The target was a PPOX class F420-dependent oxidoreductase from Actinomycetota.

Target sequence: MTAMSAIADEKYLQLTTFTRDGTPKQVPVWVVGMGDGTLGFTTALDTWKVKRIRHTPGVELVPSNARGVPKDGATPVEGTAEVVTGSRYEEILSRVKAKYGWQVGVVRFIAKLRRQEAVNCAVVVTLDS

Starting nanobody, numbered sequentially along the chain: QVQLQQSGGGLVQAGGSLRLSCAASGRTFSGTFMGWFRQAPGKEREFVGGIYWRDDSTTYADSVRGRFTISRDDAKATVYLQMNSLKPEDTAVYYCATFSFHDDDYSPAYVDIWGQGTQVTVSS

The two are predicted to dock like this:
């Protein structure tokens, strides 16, 4: 049994992506297990986290609270991220809707009120450990 | 820190009305989404409706649309849930909550604070 099974059950993870010069940037994400040992989350295509993943696919994940603050005693896990669209995105979106239920609707409503246009994608993370 | 204090609730006959209150203490919630949720025995907590503090935009679950109205009083830092035409299936513990979100990178909104819960019972 790997750390991947436990981390996939977390409600929130802090995702760290890196600028080209190695500066860490951190945001919370909703995460789902993909059943094959990888993790997925959905996001908008035109975001800084996606741009960073495209040029620097190494990422870190750590269990966090809703605000993205790591849980006490949690240690970051390294992984490799891939941006996916199409049928892979739809699969991950379906799993996110199943896990987070009503919260997906609230998030979409808030995004609309903030006038955040989005072409959506997903990210698949394969953990190194 | 910020706390949500709920009041209102109780027993009411079907077809009746009730108003729930949710008062925030501490700081203002400018730019915050406040929501109402409910949980019936043996069921998962469900979204009822919410209000965006910036412009008073509201949204409602289909099951309550047209019957429930959300409003606020800025001076009292209080959000109200006016429930009309109540049905037995509206019986639940009602919770208010604040939502926050990161402005960086289209991150998901999250529940920041839950109120303590208020029982509403609608008799047939």
């Amino acid at each position: 049994m790997t750390a991947m099974s436990a981390i996939a059950d977390e409600k929130y993870l802090q995702l760290t992506t890196f600028t080209r010069d190695g500066t860490p940037k951190q945001v919370p994400v909703w995460v789902v297990g993909m059943g094959d040992g990888t993790l997925g989350f959905t996001t908008a295509l035109d975001t800084w986290k996606v741009k960073r993943i495209r040029h620097t696919p190494g990422v870190e994940l750590v269990p966090s609270n809703a605000r993205g603050v790591p849980k006490d005693g949690a240690t970051p896990v390294e992984g490799t991220a891939e941006v996916v669209t199409g049928s892979r995105y739809e699969e991950i979106l379906s799993r996110v809707k199943a896990k987070y239920g009503w919260q997906v609707g609230v998030v979409r409503f808030i995004a609309k009120l903030r006038r955040q246009e989005a072409v959506n994608c997903a990210v698949v993370v394969t953990l190194d450990s | 820190q910020v706390q949500l204090q709920q009041s209102g609730g109780g027993l009411v006959q079907a077809g009746g009305s009730l108003r729930l209150s949710c008062a925030a203490s501490g700081r203002t919630f400018s730019g915050t989404f406040m929501g109402w949720f409910r949980q019936a025995p043996g069921k998962e907590r469900e979204f009822v409706g919410g209000i965006y503090w910036r412009d008073d935009s509201t949204t409602y679950a289909d099951s309550v649309r047209g019957r429930f109205t959300i409003s606020r009083d800025d001076a009292k830092a209080t959000v109200y849930l006016q429930m009309n035409s109540l049905k037995p299936e509206d019986t639940a513990v009602y919770y208010c909550a604040t939502f926050s979100f990161h402005d960086d990178d289209y991150s998901p909104a999250y529940v920041d604070i839950w109120g303590q819960g208020t029982q509403v019972t609608v008799s047939s």

Every structure and effect on binding described here was computed, not measured.

The first candidate combined Asp105Leu and Tyr106Leu in the binder's CDR3, and the predicted outcome for engagement of the target was no change. Neither it nor the starting nanobody could be placed reliably on the target, so there were no contacts to compare. The starting sequence remained the working design.

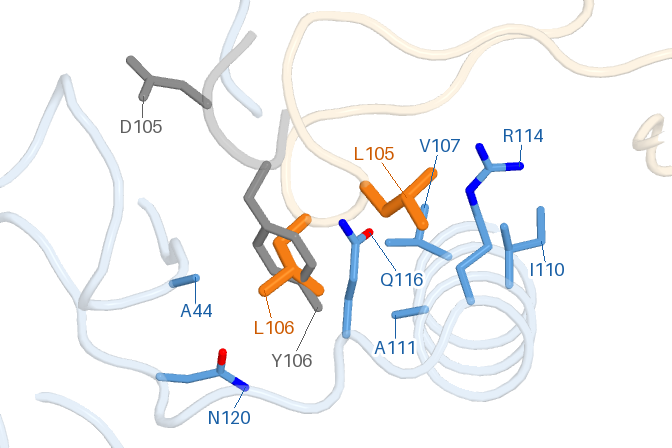
Asp105Leu and Tyr106Leu, with old side chains in gray, new ones in orange, and target residues including Val107, Ile110 and Arg114 in blue. Throughout, dashed lines are the polar contacts of just the one model drawn; the description keeps to bonds found in a majority of the models.

The Tyr106Gly and Pro108Gly variant was predicted to bind about as well as the working design. The glycines should have made CDR3 more flexible, but no dependable binding mode emerged, and the pair was set aside.

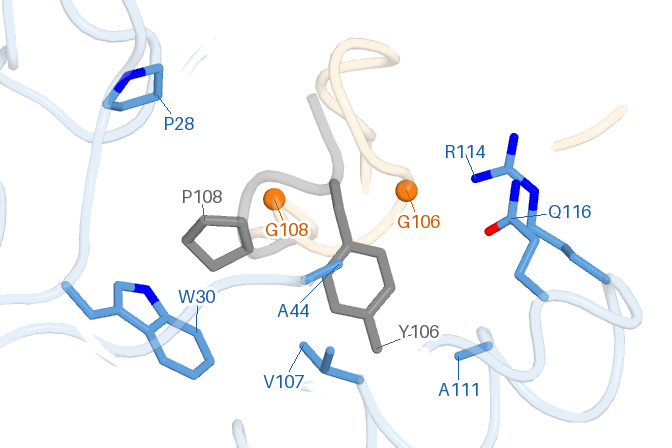
Tyr106Gly and Pro108Gly, shown with target Pro28, Trp30, Val107 and Arg114.

The binder bearing Phe99Tyr, Asp103Met and Pro108Phe was modelled to stick about as well as the working design. These changes added bulk to CDR3 and removed a charge, yet the binder's position stayed uncertain, and none was kept.

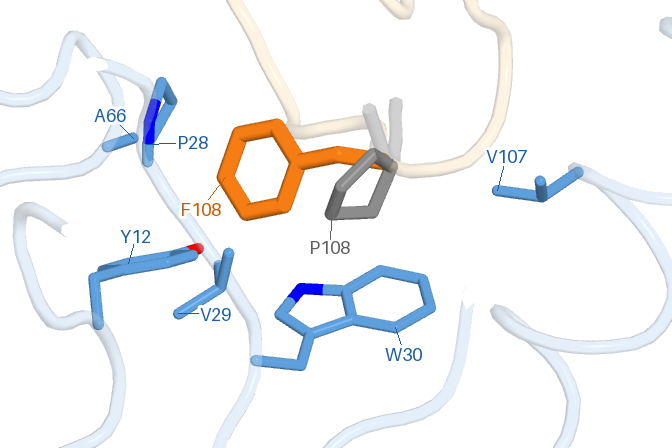
Pro108Phe, shown with target Tyr12, Pro28, Trp30 and Val107.

With Phe33Ser, Thr58Leu, Asp105Pro and Ser107Tyr in place, binding was expected to decrease relative to the working design. The changes spanned all three CDRs, and without a trustworthy complex the loss could not be traced to any contact. They were dropped.

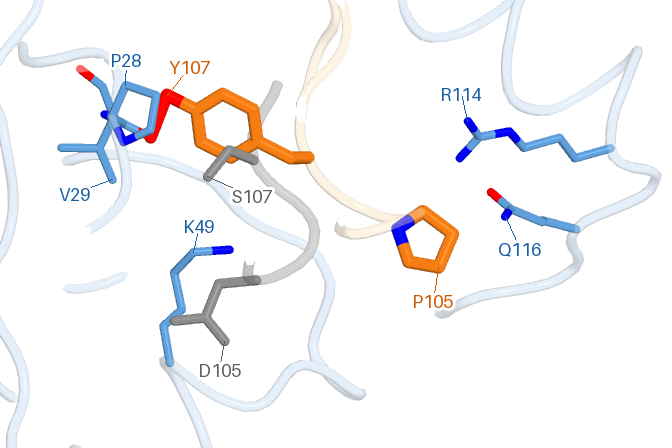
Asp105Pro and Ser107Tyr with target Pro28, Lys49 and Arg114, the old binder superimposed on the new pose.

The Tyr106Gly, Pro108Gly and Tyr110Phe mutant honestly looked like a wash in the prediction. Removing the hydroxyl at binder position 110, on top of the earlier glycine pair, left the docking unresolved and the working design in place.

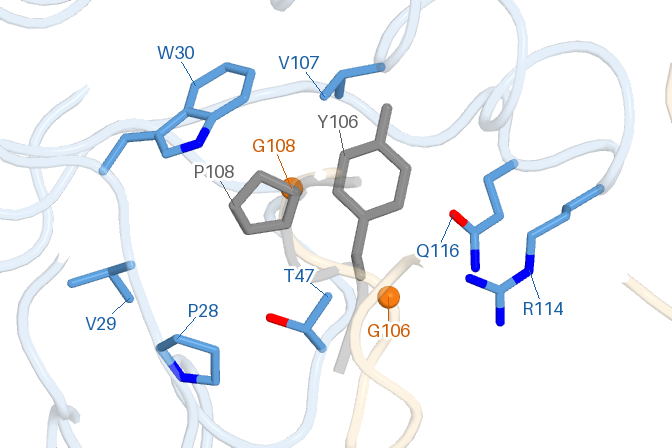
Tyr106Gly and Pro108Gly, shown with target Trp30, Thr47, Val107 and Arg114.

For Phe33Tyr, Asp103Glu and Tyr106Trp, the computed effect on affinity was detrimental. Each change enlarged a side chain while keeping its general character, but there was no credible interface to explain the cost. The candidate was discarded.

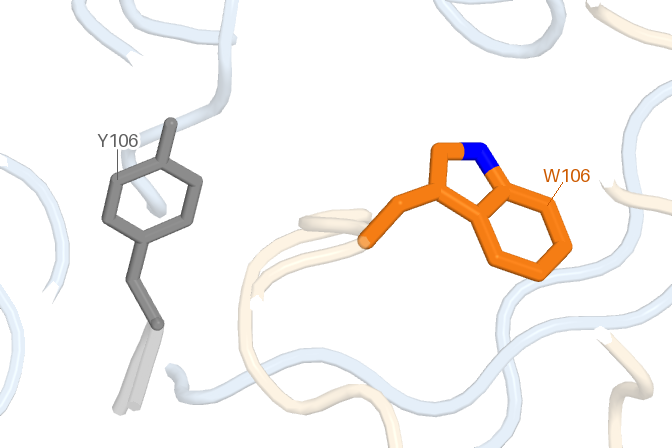
Tyr106Trp, with the old binder superimposed on the new pose and no target residue near enough to draw.

The predicted outcome of Ser57Ala, Pro108Gly and Ala109Val was an improvement in engagement. Where there had been no reliable pose, there was now a defined one. In CDR2, Ala57 rested against Leu113 on a target helix. In CDR3, Val109 lay against target Trp30, Val106 and Val107, and its backbone hydrogen-bonded to target Gln103. Binder Gly108 only grazed target Trp30 and Val107.

Small nonpolar side chains plausibly suited this hydrophobic surface, and the glycine may have let the loop settle onto it. Pro108Gly had appeared in other combinations without benefit, however, and no single change could take the credit. All three entered the working design.

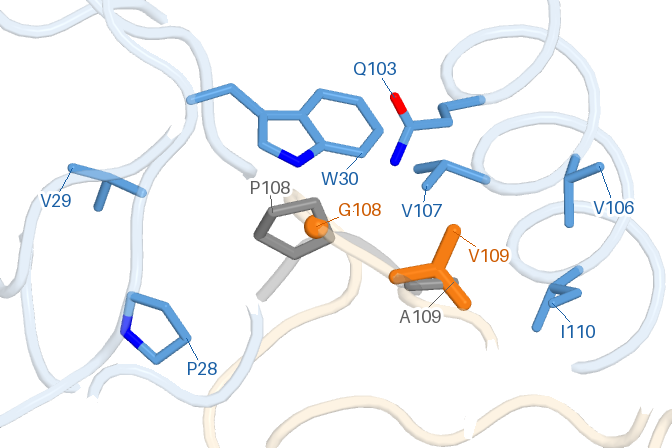
Ala109Val and Pro108Gly, shown with target Trp30, Gln103, Val106 and Val107.

The Asp55Thr and His102Leu variant was predicted to bind more avidly than the working design. Binder position 55, in CDR2, merely brushed target Leu113 before and after. The clearer difference lay in CDR3, where His102 had leaned only on target Pro28. Leu102 nestled among target Tyr12, Pro28, Val29, Trp30 and Ala66, a largely nonpolar pocket that probably suited leucine better than a polar imidazole.

Next door, binder Asp103 gained contact with target Val27 and a salt bridge to target Lys49, while binder Tyr52 met target Arg114. The leucine seemed the likelier cause, though it was not tested alone. Both changes were carried forward.

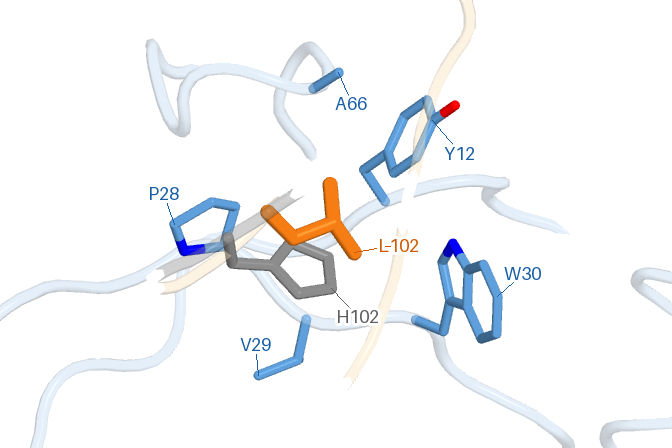
His102Leu with target Tyr12, Pro28, Val29, Trp30 and Ala66, the old binder superimposed on the new pose.

The binder bearing Tyr106Gly and Tyr110Phe was expected to hold the target about as well as the working design. Binder Tyr106 had packed against and hydrogen-bonded to target Arg114, whereas glycine only skimmed target Val107. Binder Phe101 now reached that arginine, perhaps in compensation, while framework Phe47 lost touch with target Val106. Binder Phe110 kept the tyrosine's contacts with target Tyr12, Ala66 and Arg67, suggesting that the ring mattered more than the hydroxyl. The working design stayed as it was.

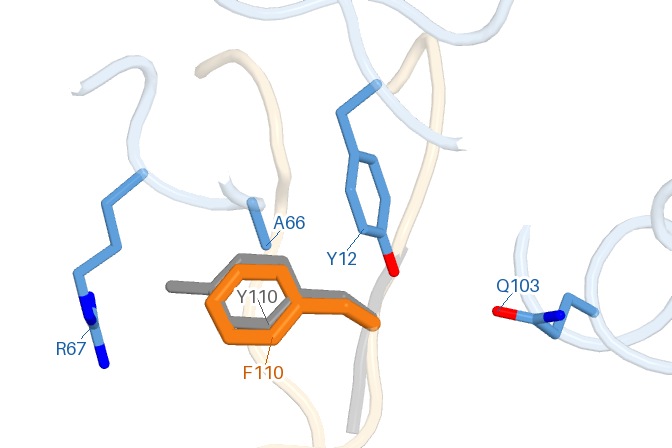
Tyr110Phe, shown with target Tyr12, Ala66, Arg67 and Gln103.

Once Thr59Val, Leu102Val, Asp105Asn and Val111Ile were introduced, binding was expected to fall far below that of the working design. The nanobody could no longer be placed with confidence. Previously, its Thr59 had touched target Phe109, its Val111 had met target Trp102, and its Leu102 had occupied the pocket. Binder Asp105 had hydrogen-bonded to target Thr43, rested on Thr47 and paired with Lys49.

Valine may have been too short for the pocket, and asparagine could not form a salt bridge, but the individual costs could not be separated. All four changes, conservative as they looked, were rejected.

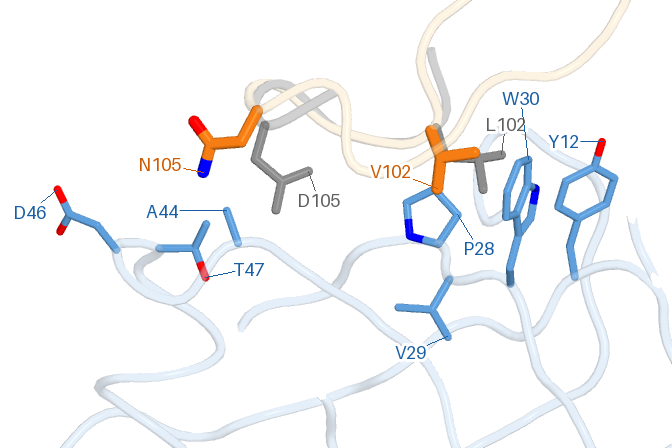
Leu102Val and Asp105Asn, shown with target Tyr12, Pro28, Trp30 and Thr47.

The Phe99Ile and Tyr110Phe mutant looked like an improvement in predicted binding. Binder Ile99 sat against target Trp102, as the phenylalanine had, and binder Phe110 again retained target Tyr12, Ala66 and Arg67. Elsewhere, binder Ala57 picked up target Phe109, and binder Tyr52 parted from target Arg114.

These contacts did not readily explain the gain. Isoleucine may have fitted the tryptophan better, but Tyr110Phe had never been tried alone and could also have contributed. Both joined the working design.

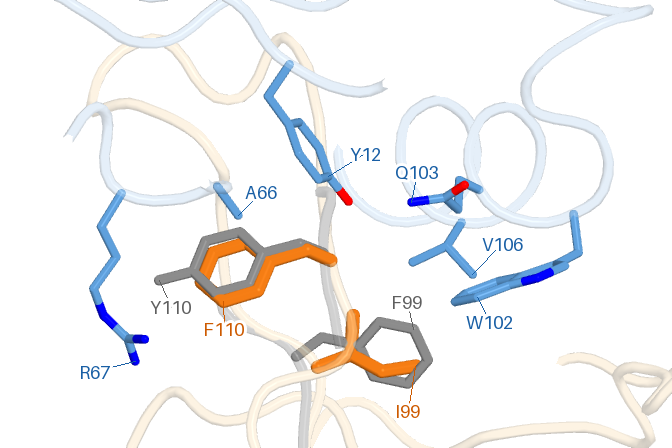
Phe99Ile and Tyr110Phe, shown with target Tyr12, Ala66, Arg67 and Trp102.

The modelled effect of Leu102Ile and Asp105Gln on affinity was detrimental. Binder Ile102 kept target Tyr12, Pro28 and Val29 but lost Trp30 and Ala66, suggesting that a side chain branching at the beta carbon fitted the pocket less well. Binder Gln105 still touched target Thr47 but lacked the aspartate's hydrogen bond to Thr43 and salt bridge to Lys49. Binder Phe110 also slipped off target Tyr12. Shape, charge or both could have been responsible, and neither change was kept.

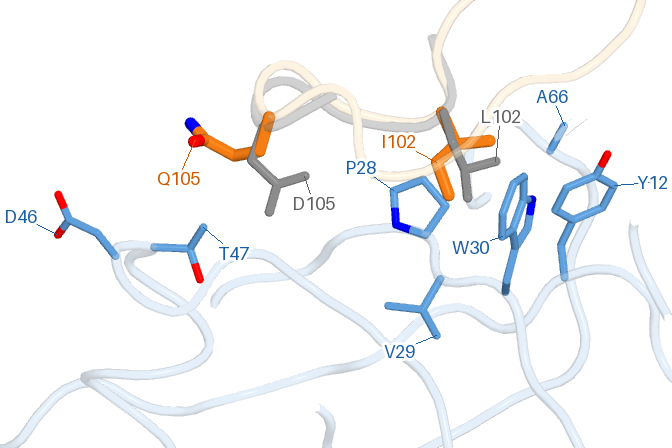
Leu102Ile and Asp105Gln, shown with target Tyr12, Trp30, Thr47 and Ala66.

For Leu102His, Asp105Lys, Phe110His and Asp112Tyr, the predicted outcome was a large loss of engagement. The pose shifted, and binder His102 retained only target Pro28 from the pocket. Binder Lys105 made just glancing contacts, having reversed the charge that paired with target Lys49. Binder His110 left the patch around target Tyr12 for Val107, and binder Tyr112 gave up the aspartate's salt bridge to target Arg67.

The salt bridge from binder Asp103 to target Lys49 and the hydrogen bond from binder Tyr106 to target Arg114 went too. Losing nonpolar packing and charge pairing together probably unseated the loop, and the candidate was abandoned.

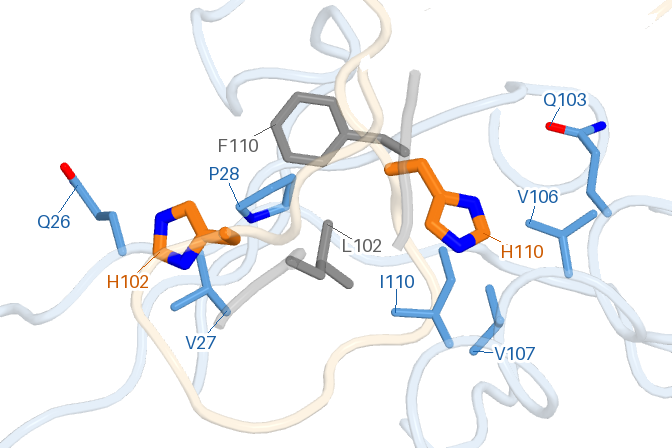
Leu102His and Phe110His with target Pro28, Gln103 and Val107, the old binder superimposed on the new pose.

The Ala57Val and Phe101Thr variant was computed to bind about as well as the working design. Binder position 57 still lay against target Phe109 and Leu113, and binder position 101 against target Ile110, so both sites seemed tolerant of a different size. Several hydrogen bonds elsewhere disappeared, perhaps offset by new packing and a backbone hydrogen bond between binder Asp105 and target Ala44. Neither change was adopted.

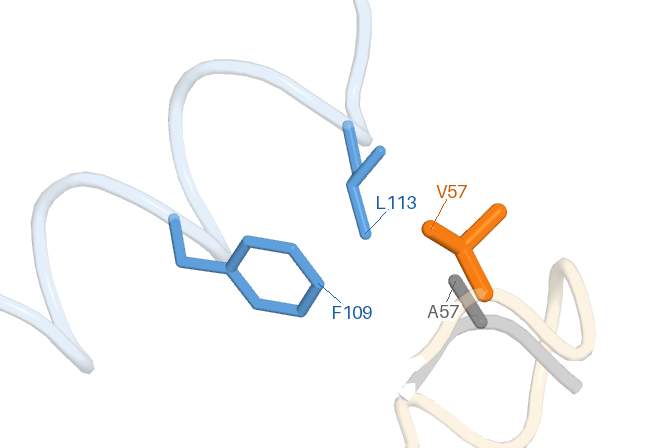
Ala57Val, shown with target Phe109 and Leu113.

The binder bearing Thr32Val, Phe101Leu, Asp104Glu and Tyr106Gly was predicted to stick better than the working design. Its Leu101 preserved the contact with target Ile110. Val32 in CDR1 and Glu104 in CDR3, at positions with no steady contact before, just reached target Ile110 and Arg114, respectively. Binder Gly106 surrendered the tyrosine's packing and hydrogen bond with that arginine.

Meanwhile, the backbone hydrogen bond of binder Val109 switched from target Gln103 to Trp30, and binder Asp105 lost its bond to target Thr43. Binder Arg54 also no longer lay close to target Arg114. Relief of that repulsion may have helped, though no one change could be credited. All four were carried forward.

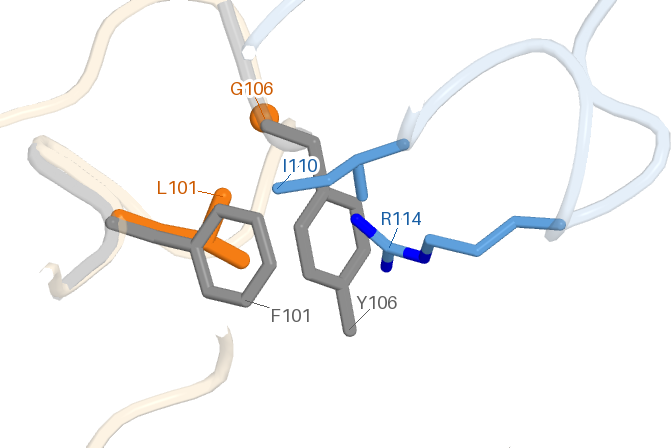
Tyr106Gly and Phe101Leu, shown with target Ile110 and Arg114.

With Leu102Gln, Asp103Phe, Asp105Met and Ser107Asp, binding was expected to decrease sharply relative to the working design. Binder Gln102 touched target Tyr12 and hydrogen-bonded to the backbone of Ala66 but lost the rest of the pocket. Binder Phe103 lay on target Val27 and Pro28, and binder Met105 moved to target Ala111 and Gln116, so neither paired with target Lys49.

Binder Asp107 did bridge to that lysine, and it hydrogen-bonded to target Thr43, where the serine had simply packed. The new polar bonds apparently could not repay the losses, and the changes were dropped.

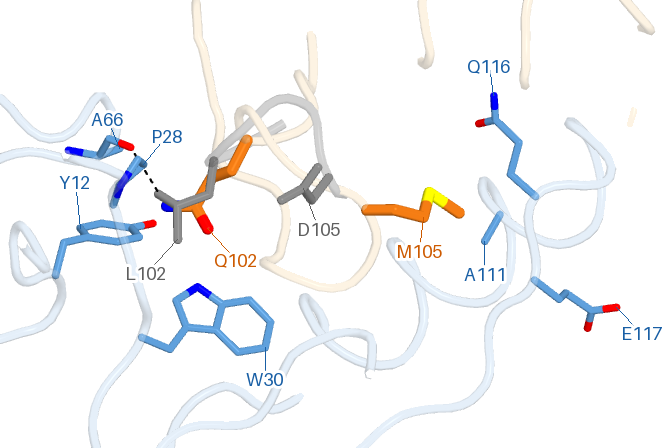
Leu102Gln and Asp105Met, shown with target Tyr12, Trp30, Ala66, Ala111 and Gln116.

The best design overall carried Thr32Val, Asp55Thr, Ser57Ala, Phe99Ile, Phe101Leu, His102Leu, Asp104Glu, Tyr106Gly, Pro108Gly, Ala109Val and Tyr110Phe. It had a confidently modelled interface and was predicted to bind far better than the starting nanobody.

Final sequence: QVQLQQSGGGLVQAGGSLRLSCAASGRTFSGVFMGWFRQAPGKEREFVGGIYWRTDATTYADSVRGRFTISRDDAKATVYLQMNSLKPEDTAVYYCATISLLDEDGSGVFVDIWGQGTQVTVSS

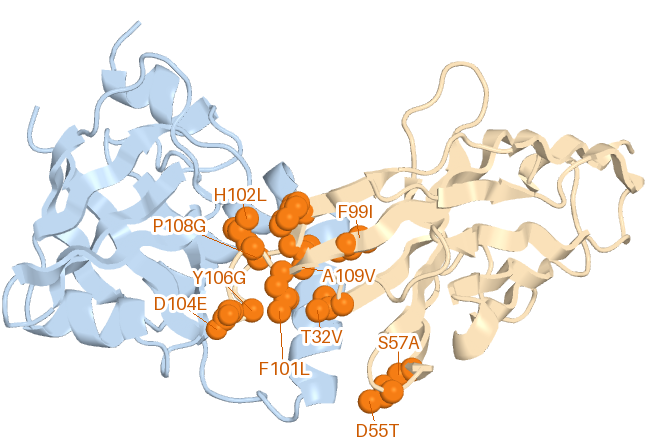
The whole final complex, with the target in pale blue, the binder in pale orange and side chains that differ from the start as orange spheres.

Taken together, the predictions favored a binder that covered the target's helical surface from Trp102 to Leu113 with mostly nonpolar side chains. Binder Phe37, Phe47, Ile99 and Val111 gathered around target Trp102, while binder Phe33, Tyr52, Ala57, Thr59, Leu101 and Val109 covered the rest. They also favored leucine at binder position 102 for the pocket by target Tyr12 and Trp30, and a phenyl ring at binder position 110. Aspartates supplied the charge pairing, at binder positions 103 and 105 for target Lys49 and at 112 for target Arg67.

Binder positions 57 and 101 tolerated some variation, and 106 and 108 accommodated glycine. The changes to avoid were a shorter, beta-branched or polar residue at binder position 102 and removal of the acid at 105. These always came together, so their separate costs remained unknown, but every candidate that replaced both that leucine and that aspartate was predicted to bind worse.